User: The target is a DUF4833 domain-containing protein from Bacteroidota: MKSILSILMALSLTLVSYAGGSADKKDRTNATDPDDFPVPNEVPGLLFYIQRDPNTNTICYQLNVDKQGKLSEKNPVNTFWIRYPEGGVKKDLNYLQRKFAYGINSKAIGNASYELRSVAYSKLPLYLRRDNRNEYHVYTSIDKRECILKRVFIRIDGGTFWSPNVLYIELKGTEIATGKTIIQRIKPS

The starting minibinder is: QEEFVEMDEEDAKFFQKILKIISAADAFEDLIEEEMEEAEEEEGEEDEEEEEARVLRVLRRIMRRGNLSPEERQVLRFLINMVAAQRAKDRRQ

Predicted complex (target, then binder):
Amino acid sequence: MKSILSILMALSLTLVSYAGGSADKKDRTNATDPDDFPVPNEVPGLLFYIQRDPNTNTICYQLNVDKQGKLSEKNPVNTFWIRYPEGGVKKDLNYLQRKFAYGINSKAIGNASYELRSVAYSKLPLYLRRDNRNEYHVYTSIDKRECILKRVFIRIDGGTFWSPNVLYIELKGTEIATGKTIIQRIKPS
Amino acid sequence: QEEFVEMDEEDAKFFQKILKIISAADAFEDLIEEEMEEAEEEEGEEDEEEEEARVLRVLRRIMRRGNLSPEERQVLRFLINMVAAQRAKDRRQ
């Protein structure tokens, strides 16, 4: 049985180091262009991903299929970290991150298709459905165009740990009609 | 040529609340993980309601035992309140 003093000292040291703002200084990237961030091409069945300053930690949204390629009807999208500053390791979301920040809720809408909504930003509906080659993608409107979603990027410059200063959010996708890349940047004011 | 679309004020306020949740969820990641691992010797598969209750206990333990700055205490209280509210909602079903 560990002593109460040992537990308190370990907790105190970890909490001070963690909550003292060192996370916002850890693994800061020098890249300023969102397109210089790593692309998680190694993820099979990748649908889209989220990145944000100050580092290259990446939330991946992956099609959840079994070995036979059958989609999980209850949970069609896996969500997880790739921690590029830590050697690109895959890491599960904790309860708070999954339930309140990065998780995704799905609702079947027929024809093996799903409406998806981020737990954090439910105003943007996303649609998981097959293209004409039976490959799944996540579809959404970007700049009033029907697109396959590829990346969400959040540009942050300064602010505090509790109140980061967001300069813009960027949605990047491929327009269905043209096959061309569409980018829309949104300022939160 | 880069064009920016502005969020309306209502959406911008909503987004700021989301940023607080995201920042708070990430703020204690390592400490929460360490405390969850120490508690993990409890048996078997854990369903979401059990995980939720365990997370709430861990957050309350950190609040009680840590030497917290005022800002850290505020963030942790926010997290505790949020998880407790979710647990209350889940138990009504």

Where do they meet?

Advisor: The binder's opening loop runs along target Arg185 to Pro188. Its helices cover a hydrophobic surface including target Tyr95, Leu96, Phe100, Phe161 and Trp162, bordered by basic residues. All structures and binding effects here are model predictions, so experiments might disagree.

User: Is changing binder alanine 24 to proline, glutamate 51 to arginine and glutamate 72 to lysine predicted to strengthen or weaken binding?

Advisor: To weaken it greatly. Position 51 still touches target Tyr95, but its salt bridge to target Arg98 becomes a like-charge encounter, and the binder shifts. Proline may also distort the first helix, so the cause is uncertain.

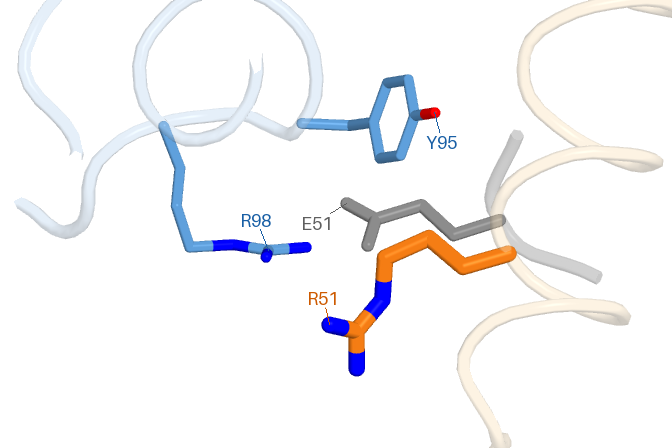
Glutamate 51 to arginine beside target Tyr95 and Arg98, with the old side chain gray, the new orange and target residues blue. In every panel, a dashed line is a polar contact in that particular model; a bond that most other predictions lack is treated as absent in the text.

User: Do serine 23 to glycine, glutamate 29 to aspartate and glutamate 51 to aspartate undermine the parent, our best design so far?

Advisor: Yes, predicted binding falls sharply. Binder Asp29 keeps target Arg83 and gains Asn94, but loses Lys91 and Gln97. Binder Asp51 loses target Arg98. Shorter acids may not reach as well, and glycine may loosen the helix.

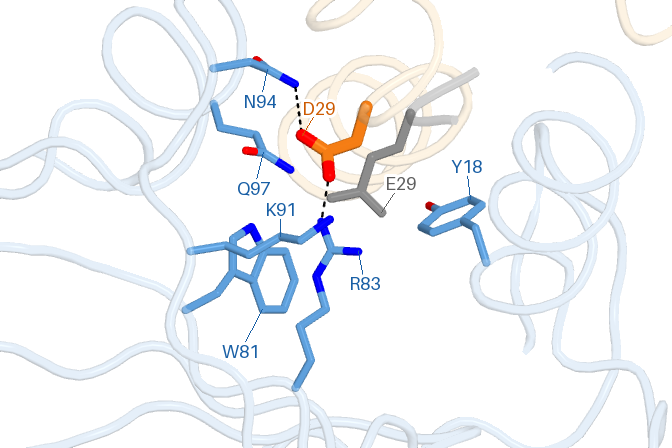
Glutamate 29 to aspartate near target Arg83, Lys91, Asn94 and Gln97.

User: What does glutamate 33 to arginine do to affinity?

Advisor: It lowers predicted affinity. In the binder's second helix, a salt bridge to target Lys91 gives way to neighboring positive charges. A new hydrogen bond to target Asp92's backbone apparently cannot compensate.

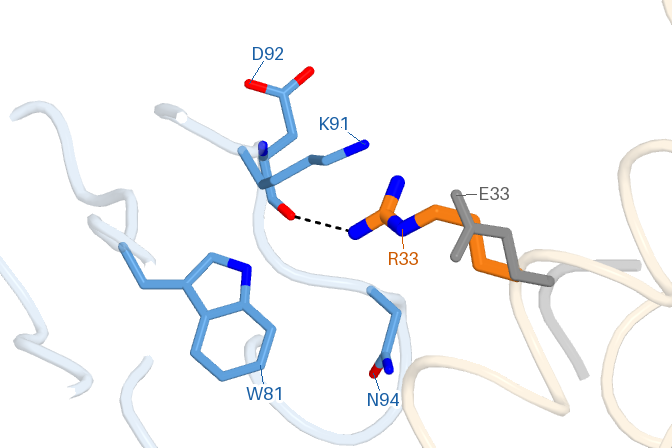
Glutamate 33 to arginine near target Lys91 and Asp92.

User: Up, down or flat for phenylalanine 4 to proline, leucine 31 to methionine and glutamine 86 to aspartate?

Advisor: Down, as predicted. Binder Pro4 keeps target Arg185 but loses Tyr168 and Lys187. Binder Asp86 gains a salt bridge to target Lys99, while Val83 in the same helix leaves target Tyr95. No single change can be blamed.

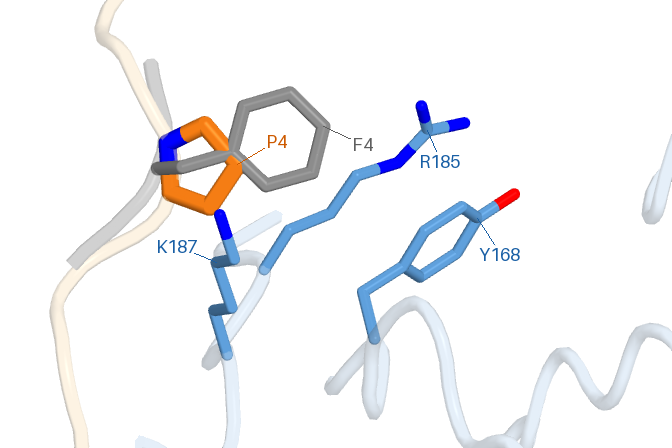
Phenylalanine 4 to proline beside target Tyr168, Arg185 and Lys187.

User: Suppose we change alanine 24 to isoleucine, asparagine 67 to leucine and methionine 82 to tryptophan. What happens?

Advisor: Binding is expected to weaken greatly. Binder Trp82 still meets target Phe100, and binder Ile24 reaches target Trp162, but the binder shifts and its Phe78 loses that tryptophan. The added bulk may disturb the fit.

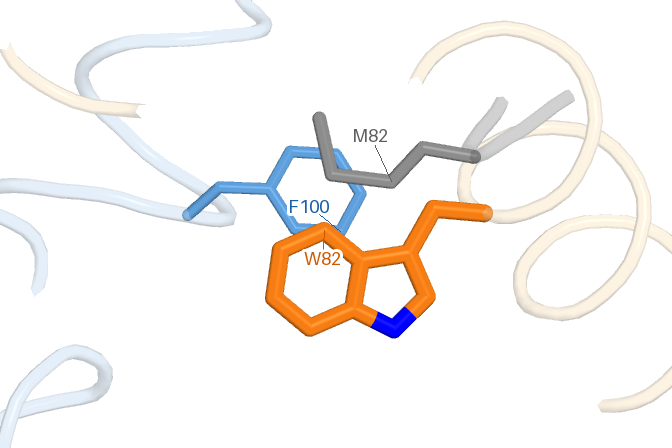
Methionine 82 to tryptophan beside target Phe100.

User: Would glutamate 33 to glutamine, glutamate 52 to lysine and glutamate 72 to arginine strengthen or weaken binding?

Advisor: They are predicted to weaken it substantially. Binder Gln33 loses the bridge to target Lys91, and binder Lys52 the hydrogen bond to target Tyr95, though binder Arg72 reaches target Phe161. Removing acids probably suits this basic site poorly.

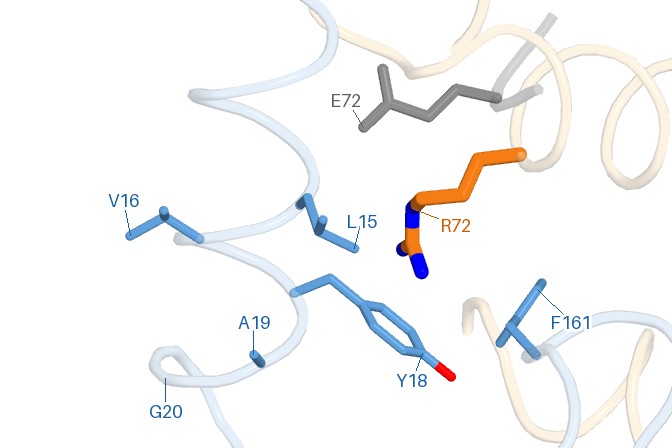
Glutamate 72 to arginine near target Leu15 and Phe161.

User: Does serine 23 to arginine undermine what the parent does well?

Advisor: No, it improves predicted binding, and this variant becomes the parent. Serine, in the binder's first helix, only grazes target Phe161 and Pro164. Arginine lies against both and hydrogen-bonds to that phenylalanine's backbone. Its long chain and polar tip probably explain the gain.

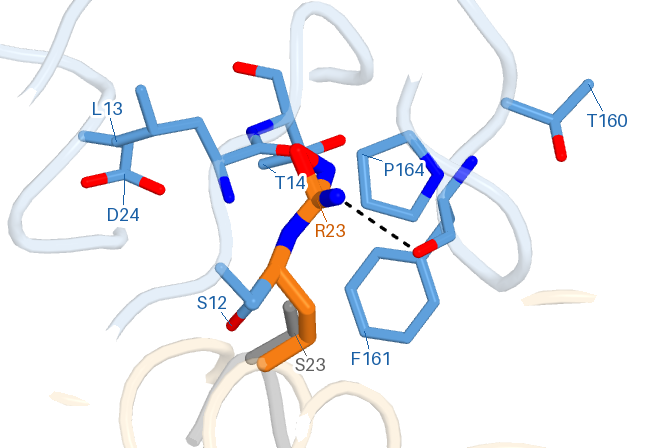
Serine 23 to arginine beside target Phe161 and Pro164.

User: How does alanine 25 to leucine affect affinity?

Advisor: Predicted affinity drops steeply. Leucine touches target Gln97 as well as Leu96, but the binder shifts. Its Ile18, Ile22 and Asp26 lose contact with target Tyr121, Ala101 and Gln97, respectively. The space seems too tight for leucine.

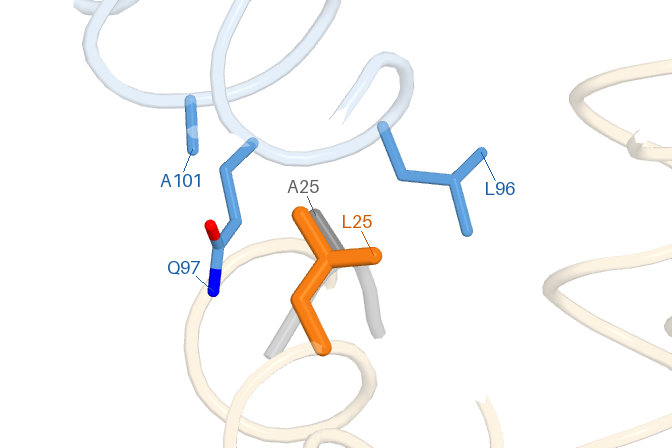
Alanine 25 to leucine beside target Leu96 and Gln97.

User: Up, down or flat for aspartate 11 to serine, phenylalanine 14 to tryptophan and phenylalanine 78 to tryptophan?

Advisor: The prediction is down. Binder Trp14 trades target Lys123 for Ala120, and binder Ile18 loses target Tyr121. Binder Trp78 keeps target Trp162, while binder Ser11 hardly engages. Larger rings may fit less well, but their effect is not isolated.

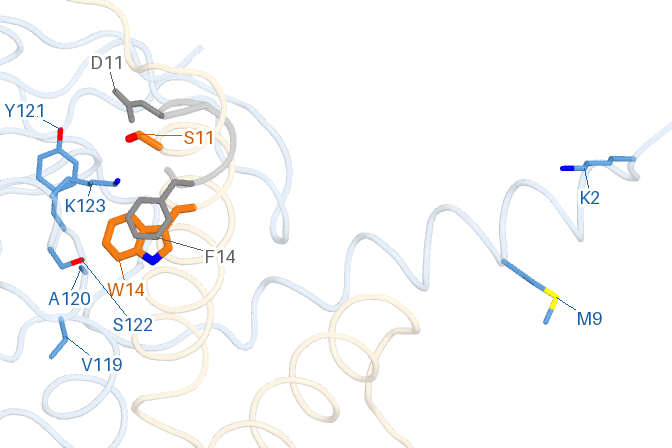
Phenylalanine 14 to tryptophan and aspartate 11 to serine near target Ala120, Tyr121 and Lys123.

User: Suppose methionine 7 to phenylalanine is introduced?

Advisor: Little change is expected. The ring keeps the opening loop against target Ile186 and Pro188 and reaches further hydrophobic residues, including Ile169, while a hydrogen bond to target Ser189 disappears. More contact brings no clear benefit.

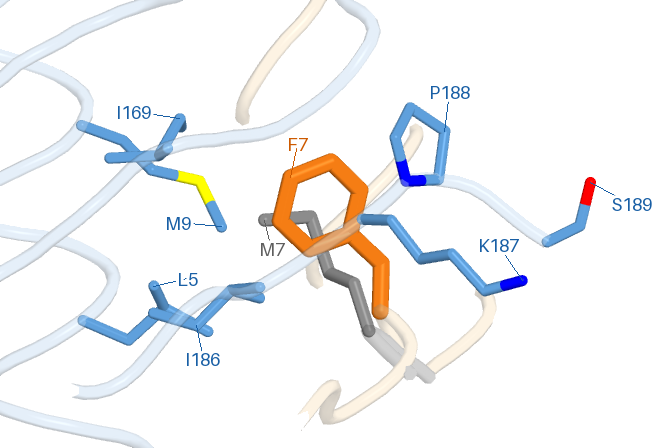
Methionine 7 to phenylalanine near target Ile169, Ile186 and Pro188.

User: Is lysine 20 to methionine predicted to strengthen or weaken binding?

Advisor: Neither; it stays about the same. Both side chains rest against target Trp162, suggesting that a long nonpolar stretch matters more than the charge.

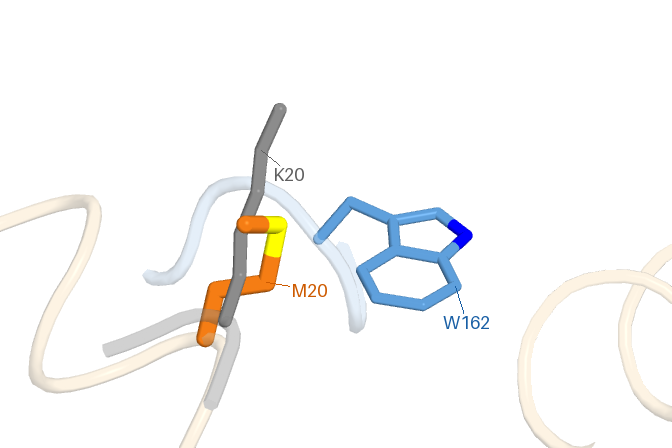
Lysine 20 to methionine beside target Trp162.

User: Does leucine 31 to methionine alone undermine the parent?

Advisor: No, it keeps pace in the predictions. Neither side chain holds a lasting contact with the target, which may explain the tolerance.

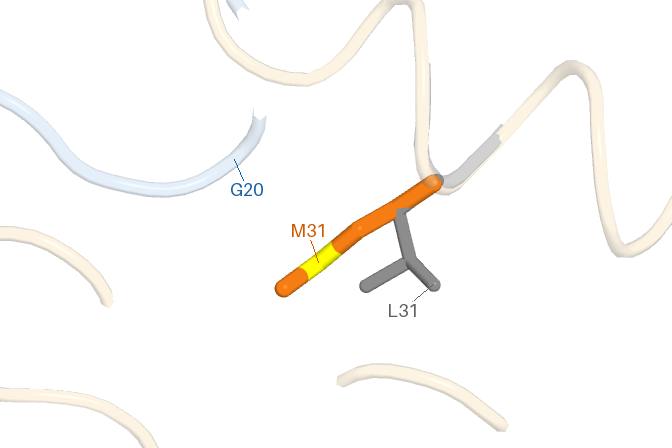
Leucine 31 to methionine near target Gly20.

User: What does alanine 27 to lysine do to affinity?

Advisor: Predicted affinity holds steady. This binder loop position stays against target Phe161 and adds a backbone hydrogen bond to target Gly21, but the new charge finds no partner.

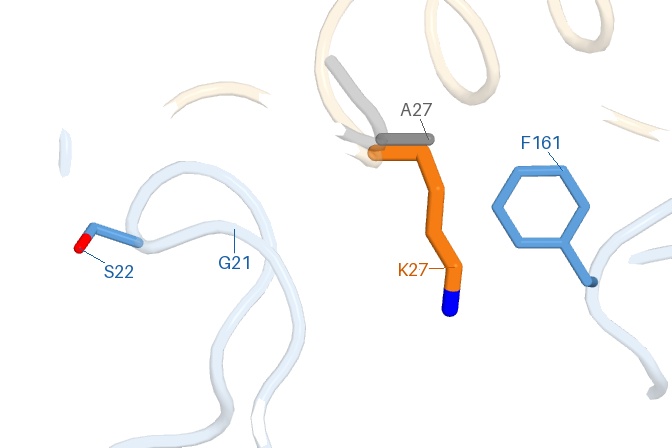
Alanine 27 to lysine near target Gly21 and Phe161.

User: Up, down or flat for glutamate 6 to glutamine, methionine 7 to valine and leucine 31 to asparagine?

Advisor: Flat, by prediction. Binder Val7 keeps target Pro188 but loses Ile186 and the hydrogen bonds to Lys187 and Ser189. Binder positions 6 and 31 contribute little contact either way. This part of the opening loop seems forgiving.

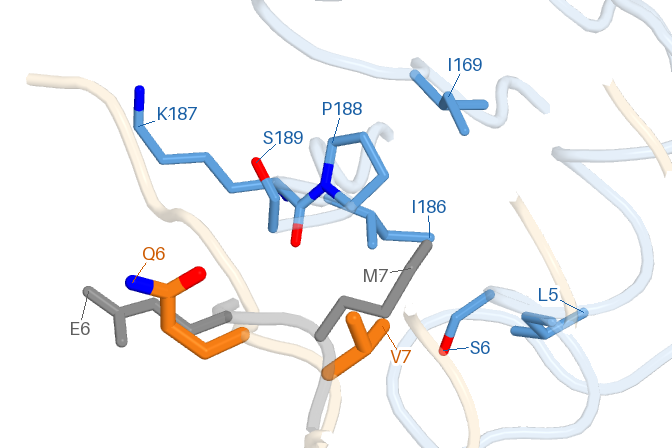
Methionine 7 to valine and glutamate 6 to glutamine near target Ile186, Lys187 and Pro188.

User: Suppose we combine phenylalanine 4 to proline, isoleucine 22 to tyrosine and glutamate 33 to aspartate?

Advisor: Binding is expected to improve, making this the new parent. Binder Tyr22 keeps target Ala101 and Tyr102 and adds Arg52, whose charged group can pair well with an aromatic ring. Binder Asp33 retains the bridge to target Lys91 and hydrogen-bonds to Asn94. Binder Pro4 loses target Tyr168 but keeps Arg185 and Lys187. Deeper along the first helix's contact face, binder Phe15 and Leu19 gain target Ile154 and Ile156. The credit cannot be divided among the changes.

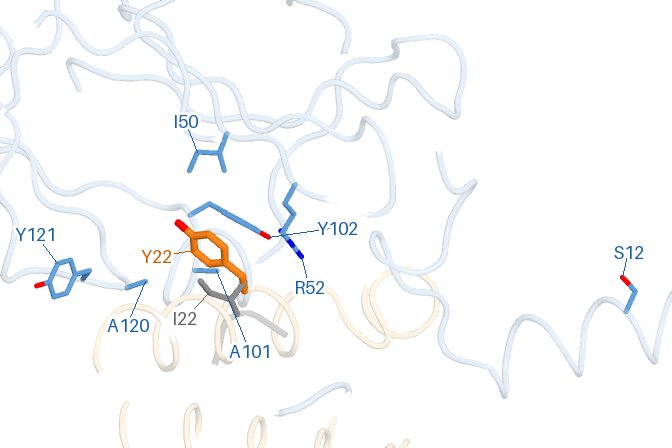
Isoleucine 22 to tyrosine beside target Arg52, Ala101 and Tyr102.

User: Does glutamate 51 to asparagine strengthen or weaken binding?

Advisor: Neither, in the predictions. Asparagine loses target Tyr95 and Arg98, but binder Glu48 takes over the salt bridge, perhaps compensating. Losing Glu51's contacts is therefore unlikely to explain the earlier large declines by itself.

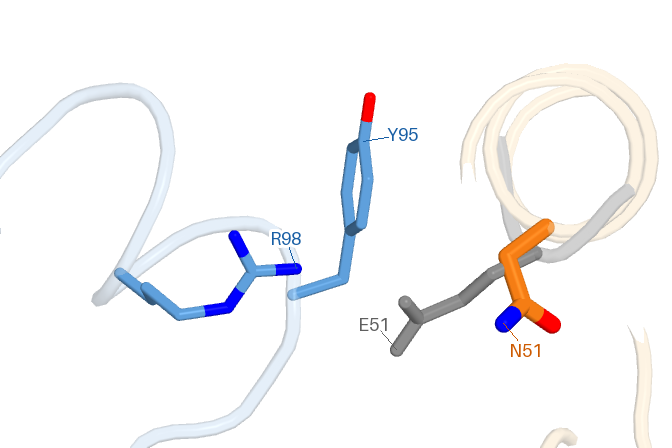
Glutamate 51 to asparagine near target Tyr95 and Arg98.

User: Which design comes out best?

Advisor: The strongest predicted binder carries phenylalanine 4 to proline, isoleucine 22 to tyrosine, serine 23 to arginine and glutamate 33 to aspartate: QEEPVEMDEEDAKFFQKILKIYRAADAFEDLIDEEMEEAEEEEGEEDEEEEEARVLRVLRRIMRRGNLSPEERQVLRFLINMVAAQRAKDRRQ

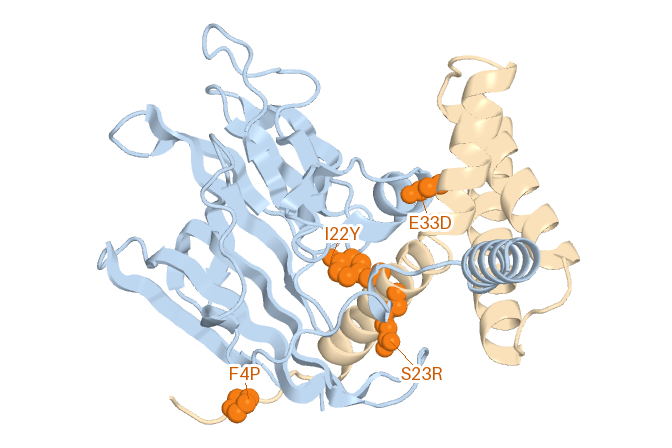
The final complex, with the target pale blue, the binder pale orange and side chains that differ from the start as orange spheres.

User: What does this target want from a binder?

Advisor: The predictions favor a closely fitted hydrophobic face. Binder Phe14, Phe15, Ile18 and Leu19 cover the area around target Tyr121 and Ile154, while binder Val75, Phe78 and Met82 meet target Phe161, Trp162 and Phe100. Arginine at binder position 23 is the one individually supported gain. In the best design it also forms a salt bridge with target Asp24. Tyrosine at binder position 22 looks promising, though it appears only in combination.

They also favor keeping acids at binder positions 26, 29 and 33, facing target Arg52, Arg83 and Lys91. Binder positions 7, 20, 27, 31 and 51 tolerate some substitution. Avoid bulk at position 25 and positive charge at 33, and be cautious with helix-disrupting residues, extra tryptophans or swapping several acids for bases.